# An antibody Fv against the hydrogenase maturation protein HypC

A lone tryptophan lies on a strand of HypC, a hydrogenase maturation protein from Actinomycetes. With a neighbouring helix it forms a largely nonpolar patch, and nearby a hairpin carries an aspartate at its turn. The antibody Fv considered here spans both features.

Target sequence: MCLGELAQVTEVGPSTAVVSSGDRIRTVSLLTLADRLTPGDWVLTHSGFALARLTPEEAREAAALRATSPTIPERPR

Starting Fv: VH: EVKLDETGGGLVQPGRPMKLSCVASGFIFELQNMNWVRQSPEKGLEWVAQIRAKYEGGETYYSDSVKGRFTISRDDSKSSVYLQMNNLRVEDMGIYYCTGGPGFKMYWGQGTSVTVSS VL: DVVMTQTPLSLPVSLGDQASISCRSSQSLLNEDGLSNLRWYLQKPGQSPKVLIYKASSLASGVPDRFSGSGSGTDFTLKISRVEAEDLGVYFCSQASHLPHTFGGGTKLEIK

Computed backbone of the complex, before any changes:
């Protein structure tokens, strides 16, 4: 299961948004997202889709999880 | 409101070290890449260094003109980025800006002046 | 390194004139999504640069709509439809898609 990529909303269109991750910008589809986005919001993205809007706390938690795991632990089976 | 506040500049002789600091507010600092950019009359605006957010690996990058002499670092608990400058040269003189911030807009501080003179 | 070339270097105007500033990059700034990662800044005397436009054509918050950006790939233009005294200063373009980040040499907008 992929965790998705953390990105920040730069601009919001009717069916797409422009998001940034570091120095990269890209367009993602809002087709599968029910939440309304505002510039500055954090999202999880996968395969060109915005999957979830994150609160600031959720964005910090997602980032902290990625920063504190230098090797990806195997998931329980 | 995004704010970036540089300190630590001043007069220094060639060959000596200096450390710059930048304190950020108005955004989630630990999620952002941060840069130093300098400005001089001779060379204009010149990117110096970048440190990436820790969740993206925390890598550091340097322009060729400062590589090996300058070190960028960050302290996320203090919302701060630093530039340690060793073996300063006259061509390093200028106004140093801390840059970065949310929304892909690249905010700038007010700058701190570095004068390198014998 | 991506070289950013601005023209003109100096642009004398009267208040109320239109103004146009060109920026060219030595490499395409287009990404796979057709977005061009180009920014325009204004630096007023004694101040740091302040972003006006990002992503070639998007106005930053609080920037008057008399400013507009256009272009894609390698050729970009900043236009001011009606110059006001607060618009005077030096304009820079920049790219941040490639390390090192690079800047144009500046265009000084000044009164005739």
């Amino acid at each position: 299961m992929c965790l998705g990529e953390l990105a920040q909303v730069t601009e919001v269109g009717p069916s797409t948004a422009v998001v940034s991750s570091g120095d990269r910008i890209r367009t993602v589809s809002l087709l599968t997202l029910a939440d309304r986005l505002t510039p500055g919001d954090w999202v999880l993205t996968h395969s060109g889709f915005a999957l979830a809007r994150l609160t600031p706390e959720e964005a910090r938690e997602a980032a902290a999880l990625r920063a504190t795991s230098p090797t990806i632990p195997e998931r329980p089976r | 409101e995004v704010k970036l506040d540089e300190t630590g500049g001043g007069l220094v002789q060639p060959g000596r070290p200096m450390k710059l600091s930048c304190v950020a507010s108005g955004f989630i600092f630990e999620l952002q890449n941060m840069n130093w950019v300098r400005q001089s009359p001779e060379k204009g605006l010149e990117w110096v260094a970048q440190i990436r957010a820790k969740y993206e690996g925390g890598e550091t990058y340097y322009s060729d003109s400062v590589k090996g002499r300058f070190t960028i670092s960050r302290d996320d608990s203090k919302s701060s980025v630093y530039l340690q400058m060793n073996n300063l040269r006259v061509e390093d003189m200028g106004i140093y800006y801390c840059t970065g911030g949310p929304g892909f807009k690249m905010y700038w501080g007010q700058g701190t002046s570095v004068t390198v003179s014998s | 390194d991506v070289v950013m070339t601005q023209t003109p270097l100096s642009l004398p105007v009267s208040l109320g004139d239109q103004a146009s500033i060109s920026c060219r990059s030595s490499q395409s700034l287009l990404n796979e999504d057709g977005l061009s990662n180009l920014r325009w800044y204004l630096q007023k005397p004694g101040q740091s640069p302040k972003v006006l436009i990002y992503k070639a054509s998007s106005l930053a918050s609080g920037v008057p709509d008399r400013f507009s950006g256009s272009g894609s790939g390698t050729d970009f233009t900043l236009k001011i439809s009606r110059v006001e005294a607060e618009d005077l200063g030096v304009y820079f373009c920049s790219q941040a898609s490639h390390l090192p980040h690079t800047f144009g040499g500046g265009t000084k907008l000044e009164i005739k």

All structures and outcomes here come from computational prediction, and none has been confirmed by experiment. Numbering is sequential along each chain, with Fv residues labelled heavy or light.

At the start, the heavy chain covers target Trp42 and the helix, the light chain lies along the strands bearing target Glu11 and Ile25, and both chains reach target Asp23. Each mutant is built on and compared with the reference, the best design so far.

## The helix face and the adjoining strands

Heavy Y55T is predicted to impair binding severely. In the reference, this CDR-H2 tyrosine rests against target Leu6, Ala63 and Arg66, whereas with threonine the Fv cannot be placed reliably. A short, branched side chain probably cannot bridge strand and helix as the ring does.

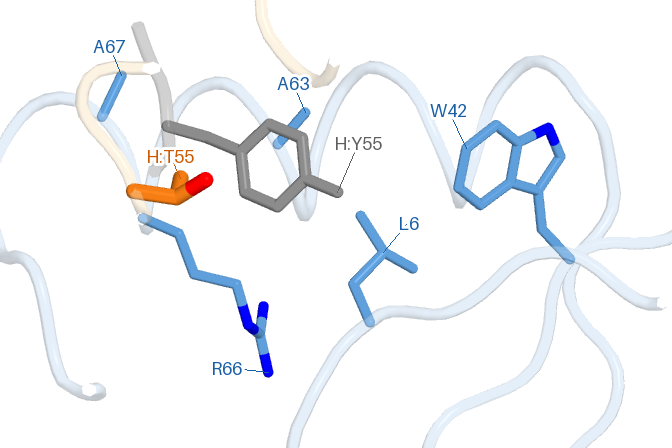
Heavy Y55T, with the old side chain in gray, the new one in orange and target residues, including Leu6, Ala63 and Arg66, in blue. Dashes in these pictures mark polar contacts in a single prediction; the text follows the consensus of the predictions, so the two can differ.

Pairing heavy G103T with light S58K leaves predicted binding about the same. Heavy Thr103 gives up the glycine's backbone hydrogen bond to target Gln8, while light Lys58 turns a hydrogen bond with target Glu11 into a salt bridge. The pose shifts, losing some contacts at target Asp23 and Ile25 and gaining others on the target's C-terminal tail, so the effects may cancel.

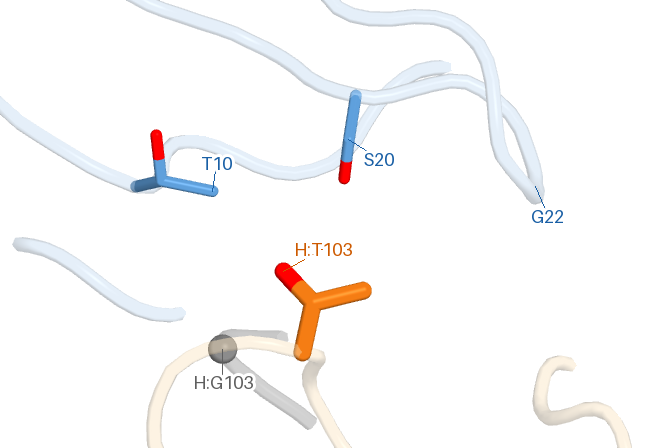
Heavy G103T near target Thr10, Ser20 and Gly22, with the old binder laid onto the new pose.

Heavy I28L with heavy Q32E is also neutral in silico. Leucine covers target Pro56 and Arg60 as isoleucine does, and glutamate stays as loosely associated with target Gln8 and Trp42 as glutamine. Both substitutions conserve size, and neither is kept.

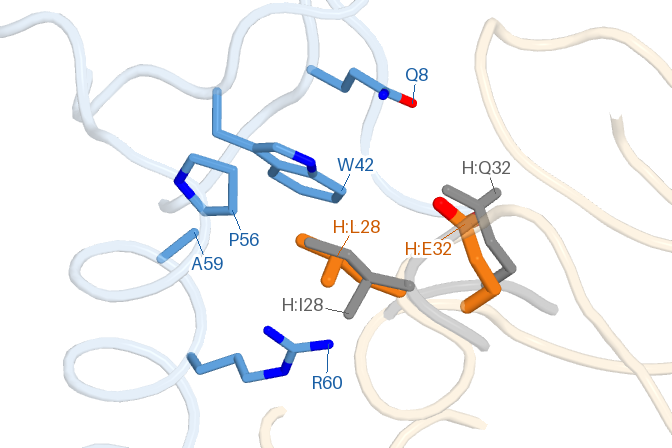
Heavy I28L and Q32E with target Gln8, Trp42, Pro56 and Arg60.

## The strands under the light chain

Light L35K with light Y54G brings a large predicted loss. The leucine normally lies on target Ile25 and Arg26 and the tyrosine on target Thr10, but the mutant has no dependable docking. A positive charge beside an arginine and the removal of a ring could each be responsible.

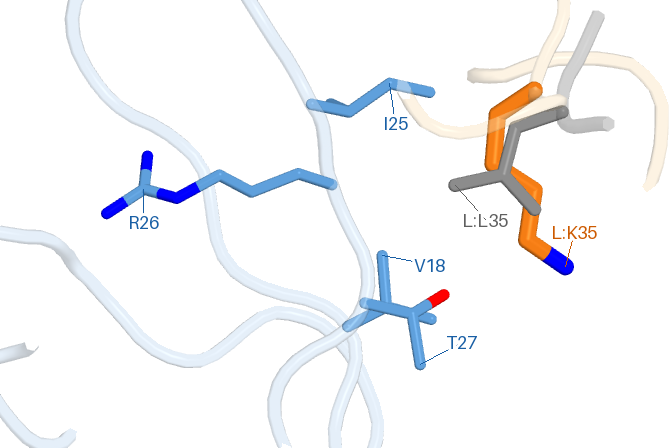
Light L35K laid onto the earlier pose, beside target Val18, Ile25 and Arg26.

On its own, light S58Q is predicted to diminish binding. Serine donates a hydrogen bond to target Glu11, which the longer glutamine only grazes. Nearby, light Lys55 leaves target Val18 and gains a hydrogen bond to target Thr10, apparently too little compensation.

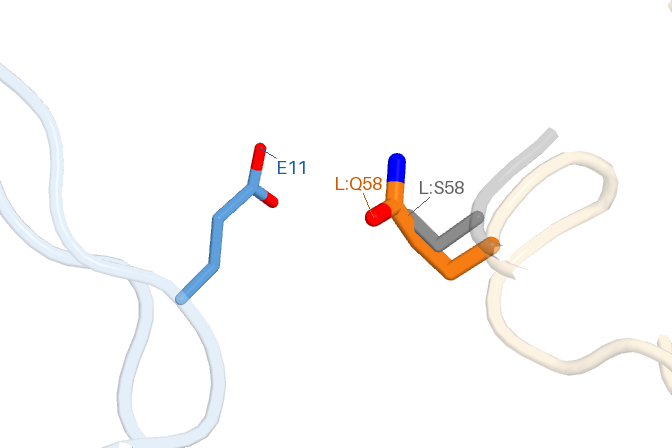
Light S58Q beside target Glu11.

## The hairpin turn and CDR-H3

The mutant carrying heavy E56Q and light A96S outperforms the reference in silico and replaces it. Heavy Gln56 hydrogen-bonds to target Ser21, where the glutamate engaged the backbone of target Gly22. Light residue 96 only brushes target Asp23 in either form. Removing a negative charge near this acidic turn may help, though neither substitution is tested alone.

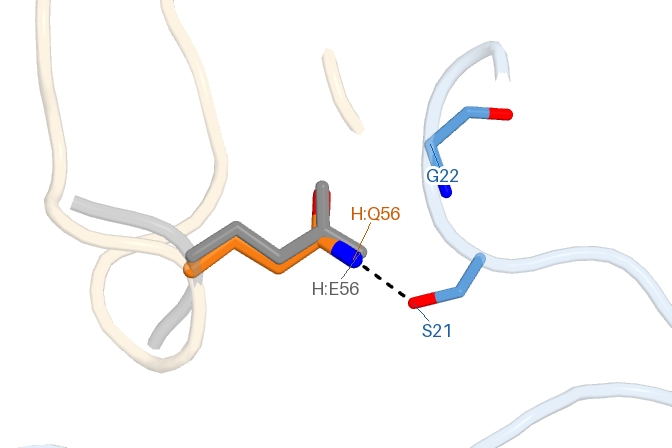
Heavy E56Q with target Ser21 and Gly22.

Heavy G103L plus light L99E makes no appreciable predicted difference. The leucine settles against target Thr10 and Ile25 but forfeits the backbone bond to target Gln8. Light residue 99, previously without a stable contact, now puts a carboxylate near target Asp23, and that repulsion may offset the added packing.

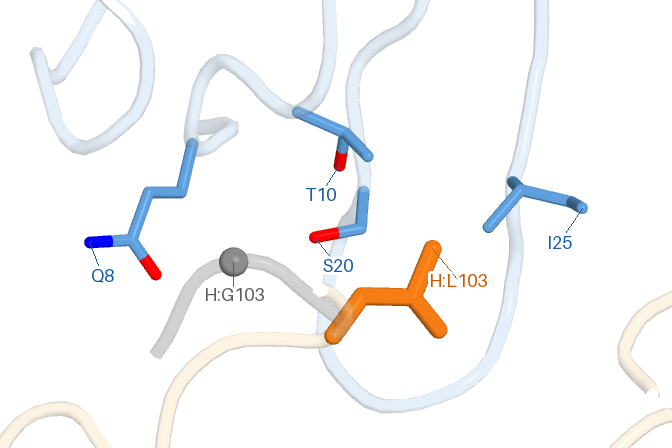
Heavy G103L among target Gln8, Thr10, Ser20 and Ile25.

Heavy G103K alone gives a predicted gain and is carried forward. Unlike the threonine and leucine tried here, lysine preserves the backbone hydrogen bond to target Gln8, and it also extends over target Pro39 and Gly40. The likely benefit is extra buried surface with the existing anchor intact.

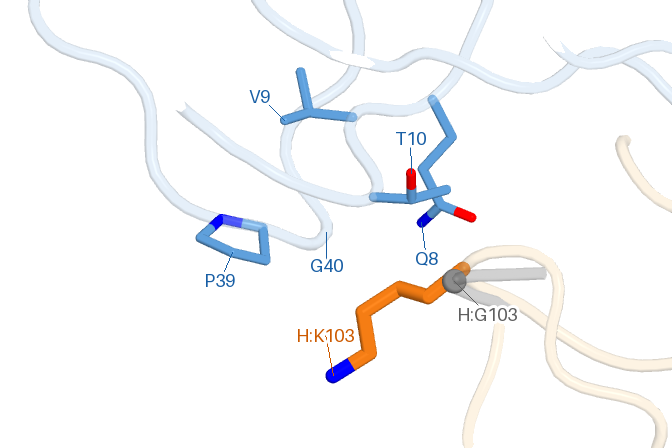
Heavy G103K with target Gln8, Pro39 and Gly40.

## The nonpolar surfaces at target Trp42 and Ile25

Combining heavy L31R with light S96A is predicted to diminish binding sharply. Heavy Leu31 sits on target Trp42 and Ala59, and the mutant yields no trustworthy complex. Since the light substitution merely restores the starting alanine, a bulky charge on this nonpolar patch is the likelier cause, although it is not isolated.

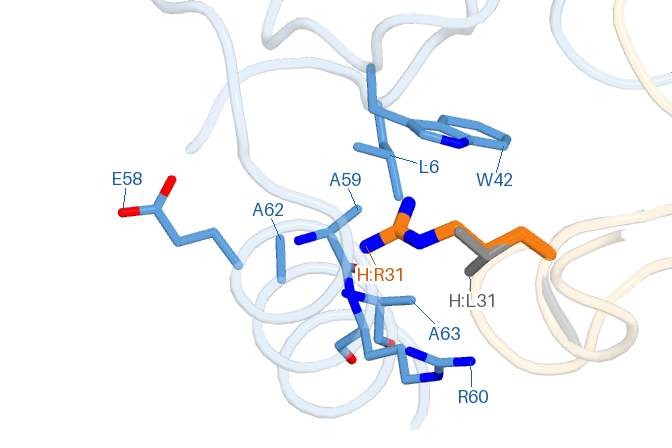
Heavy L31R laid onto the earlier pose, near target Trp42, Ala59 and Ala63.

Light L35F with light Y54D underperforms badly in silico. Phenylalanine keeps target Ile25 but exchanges target Arg26 for Val18, and aspartate loses the tyrosine's marginal contact with target Thr10 and Glu11. Heavy-chain contacts with target Ser21, Asp23 and Pro39 also disappear. Either the larger ring or an acid near target Glu11 could be unsettling the wider interface.

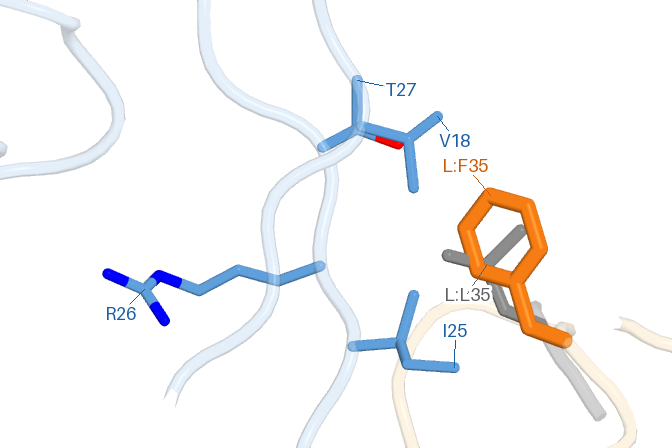
Light L35F against target Val18, Ile25 and Arg26.

With light G34E, predicted binding is essentially unchanged and the reference stands. Neither glycine nor glutamate makes a lasting contact with HypC, so the added side chain presumably faces solvent.

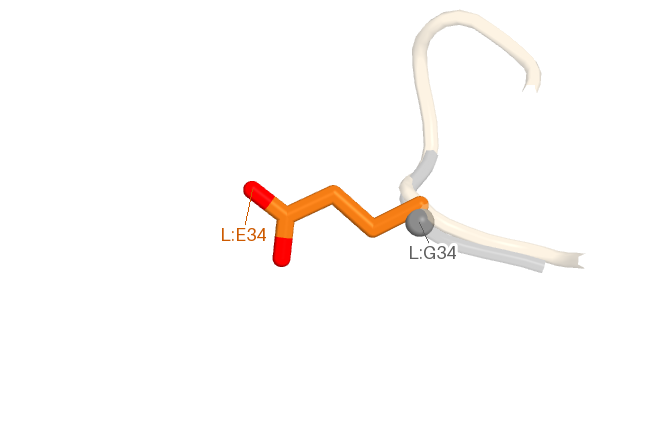
Light G34E, with no target residue close enough to be drawn.

A large predicted loss follows heavy F104Y. The phenylalanine nestles among target Thr10, Ser20, Asp23 and Ile25, whereas the tyrosine lies on target Thr10, Pro39 and Gly40. Heavy Lys103 moves the other way, gaining a salt bridge to target Asp23 but losing its hold on target Gln8 and Pro39. The original niche seems unable to accommodate the hydroxyl, forcing CDR-H3 into a poorer arrangement.

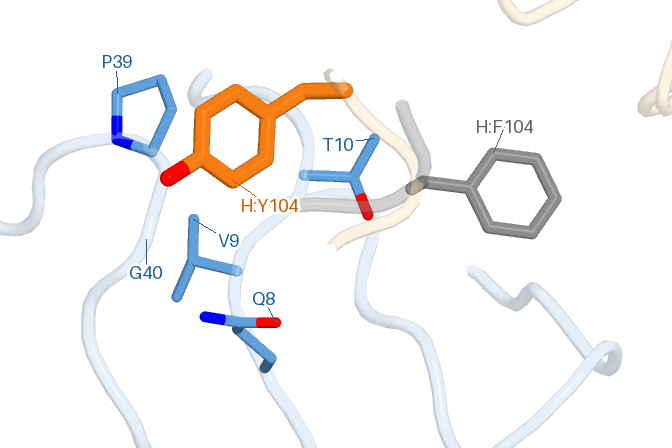
Heavy F104Y near target Thr10, Pro39 and Gly40, with the old binder laid onto the new pose.

Light N31G is predicted to impair binding greatly. The asparagine hydrogen-bonds to the backbone of target Ile25, and without it no convincing binding mode emerges. Glycine removes the amide and may also loosen CDR-L1.

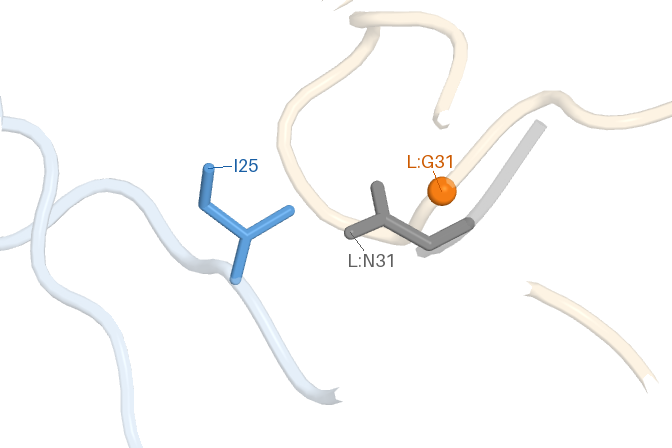
Light N31G laid onto the earlier pose, beside target Ile25.

## CDR-H1 and CDR-H2, between helix and turn

Heavy Q32D together with heavy Y55T falls far below the reference in silico. Aspartate loses the glutamine's faint contact with target Gln8 and Trp42. Threonine reaches only target Arg66, giving up the tyrosine's packing on target Leu6 and Ala63 and its hydrogen bond to target Ser21. Given the earlier single mutant, the missing ring could suffice to explain this.

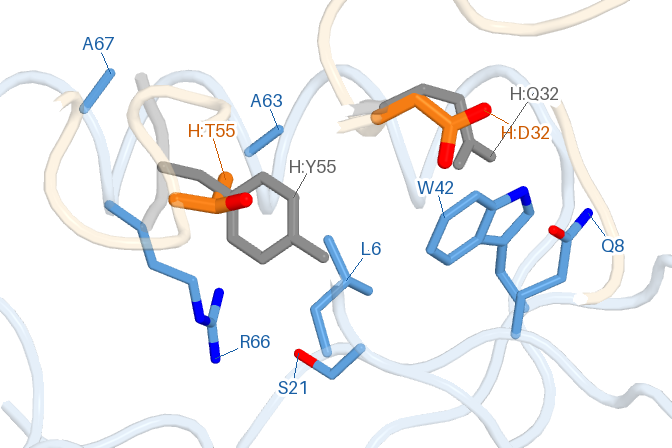
Heavy Y55T and Q32D with target Leu6, Gln8, Trp42, Ala63 and Arg66.

Heavy K54V has little predicted effect and is not retained. Lysine and valine both just skim target Ala67, which suggests that this peripheral position contributes little.

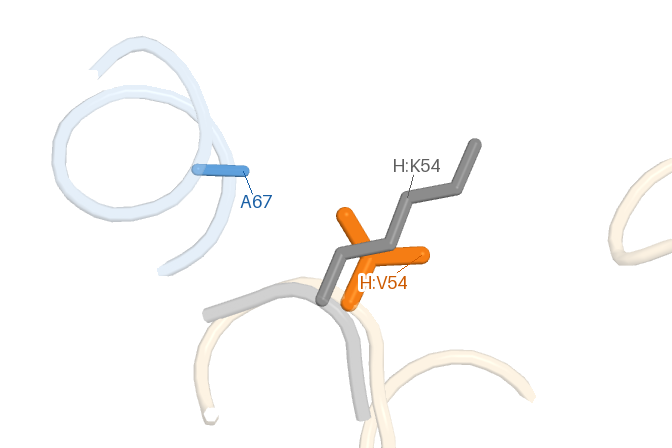
Heavy K54V beside target Ala67.

The adjacent substitutions heavy Q32H and N33Q are predicted to boost binding, and this mutant becomes the reference. Both positions previously made only glancing contacts. Now the histidine ring leans on target Trp42, while the longer glutamine reaches target Gly22 and hydrogen-bonds to target Asp23. Either or both may account for the gain, which comes despite light Asp33 losing its packing on target Arg26.

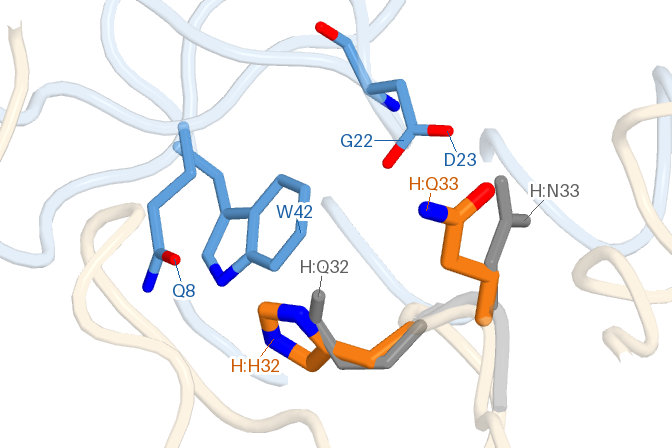
Heavy Q32H and N33Q with target Gln8, Gly22, Asp23 and Trp42.

## The strand edge beside CDR-L1

Light D33L with light S96N produces a steep predicted loss. Leucine lies against target Arg26 but cannot reproduce the aspartate's hydrogen bond to the backbone of target Thr27. Light residue 96 remains at the fringe of target Asp23. The lost bond is a plausible cause, though the asparagine may contribute.

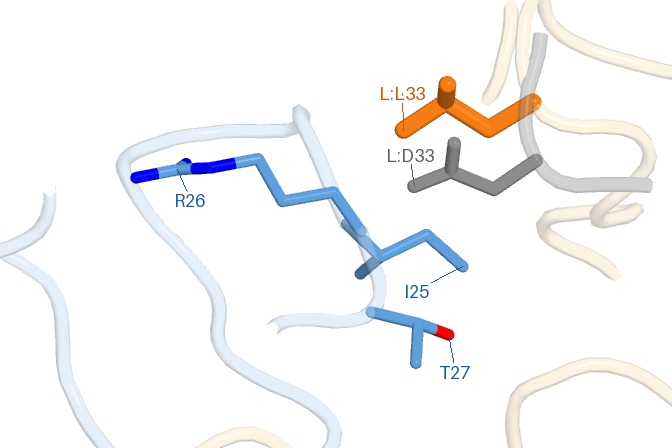
Light D33L beside target Ile25, Arg26 and Thr27.

## The whole interface

The best design carries heavy Q32H, N33Q, E56Q and G103K with light A96S. It far outperforms the starting Fv in silico, and its interface is modelled with confidence.

Final Fv: VH: EVKLDETGGGLVQPGRPMKLSCVASGFIFELHQMNWVRQSPEKGLEWVAQIRAKYQGGETYYSDSVKGRFTISRDDSKSSVYLQMNNLRVEDMGIYYCTGGPKFKMYWGQGTSVTVSS VL: DVVMTQTPLSLPVSLGDQASISCRSSQSLLNEDGLSNLRWYLQKPGQSPKVLIYKASSLASGVPDRFSGSGSGTDFTLKISRVEAEDLGVYFCSQSSHLPHTFGGGTKLEIK

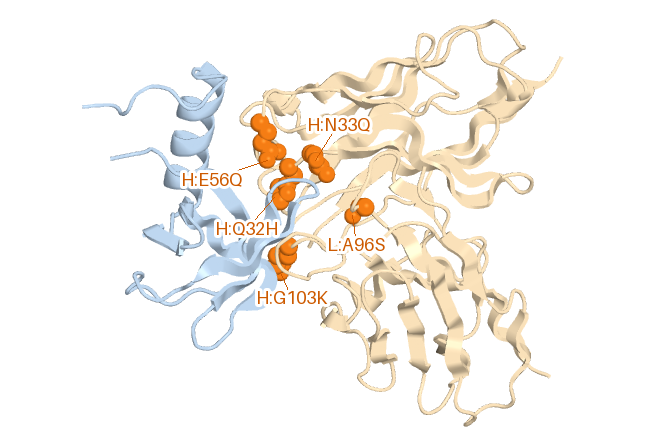
The final complex, with HypC in pale blue, the Fv in pale orange and the side chains that differ from the start as orange spheres.

The predictions favor a binder that covers HypC's nonpolar surfaces with closely fitted side chains: heavy Leu31 on target Trp42, heavy Tyr55 between target Leu6 and the helix, and heavy Phe104 and light Leu35 around target Ile25. Short polar residues suit the strands, with light Asn31 and Asp33 bonding to the target backbone and light Ser58 joining light Lys55 at target Glu11.

At the acidic turn, the favored designs offer neutral hydrogen-bonding groups such as heavy Gln33 and Gln56, and heavy His32 adds a ring on target Trp42, though each of these arrives as part of a pair. Heavy position 103 does best as lysine, which reaches target Pro39 while keeping the backbone bond to target Gln8.

The same predictions argue against shrinking heavy Tyr55, adding a hydroxyl to heavy Phe104 or stripping the side chain from light Asn31. Less directly, they also discourage placing a charge on the nonpolar patches.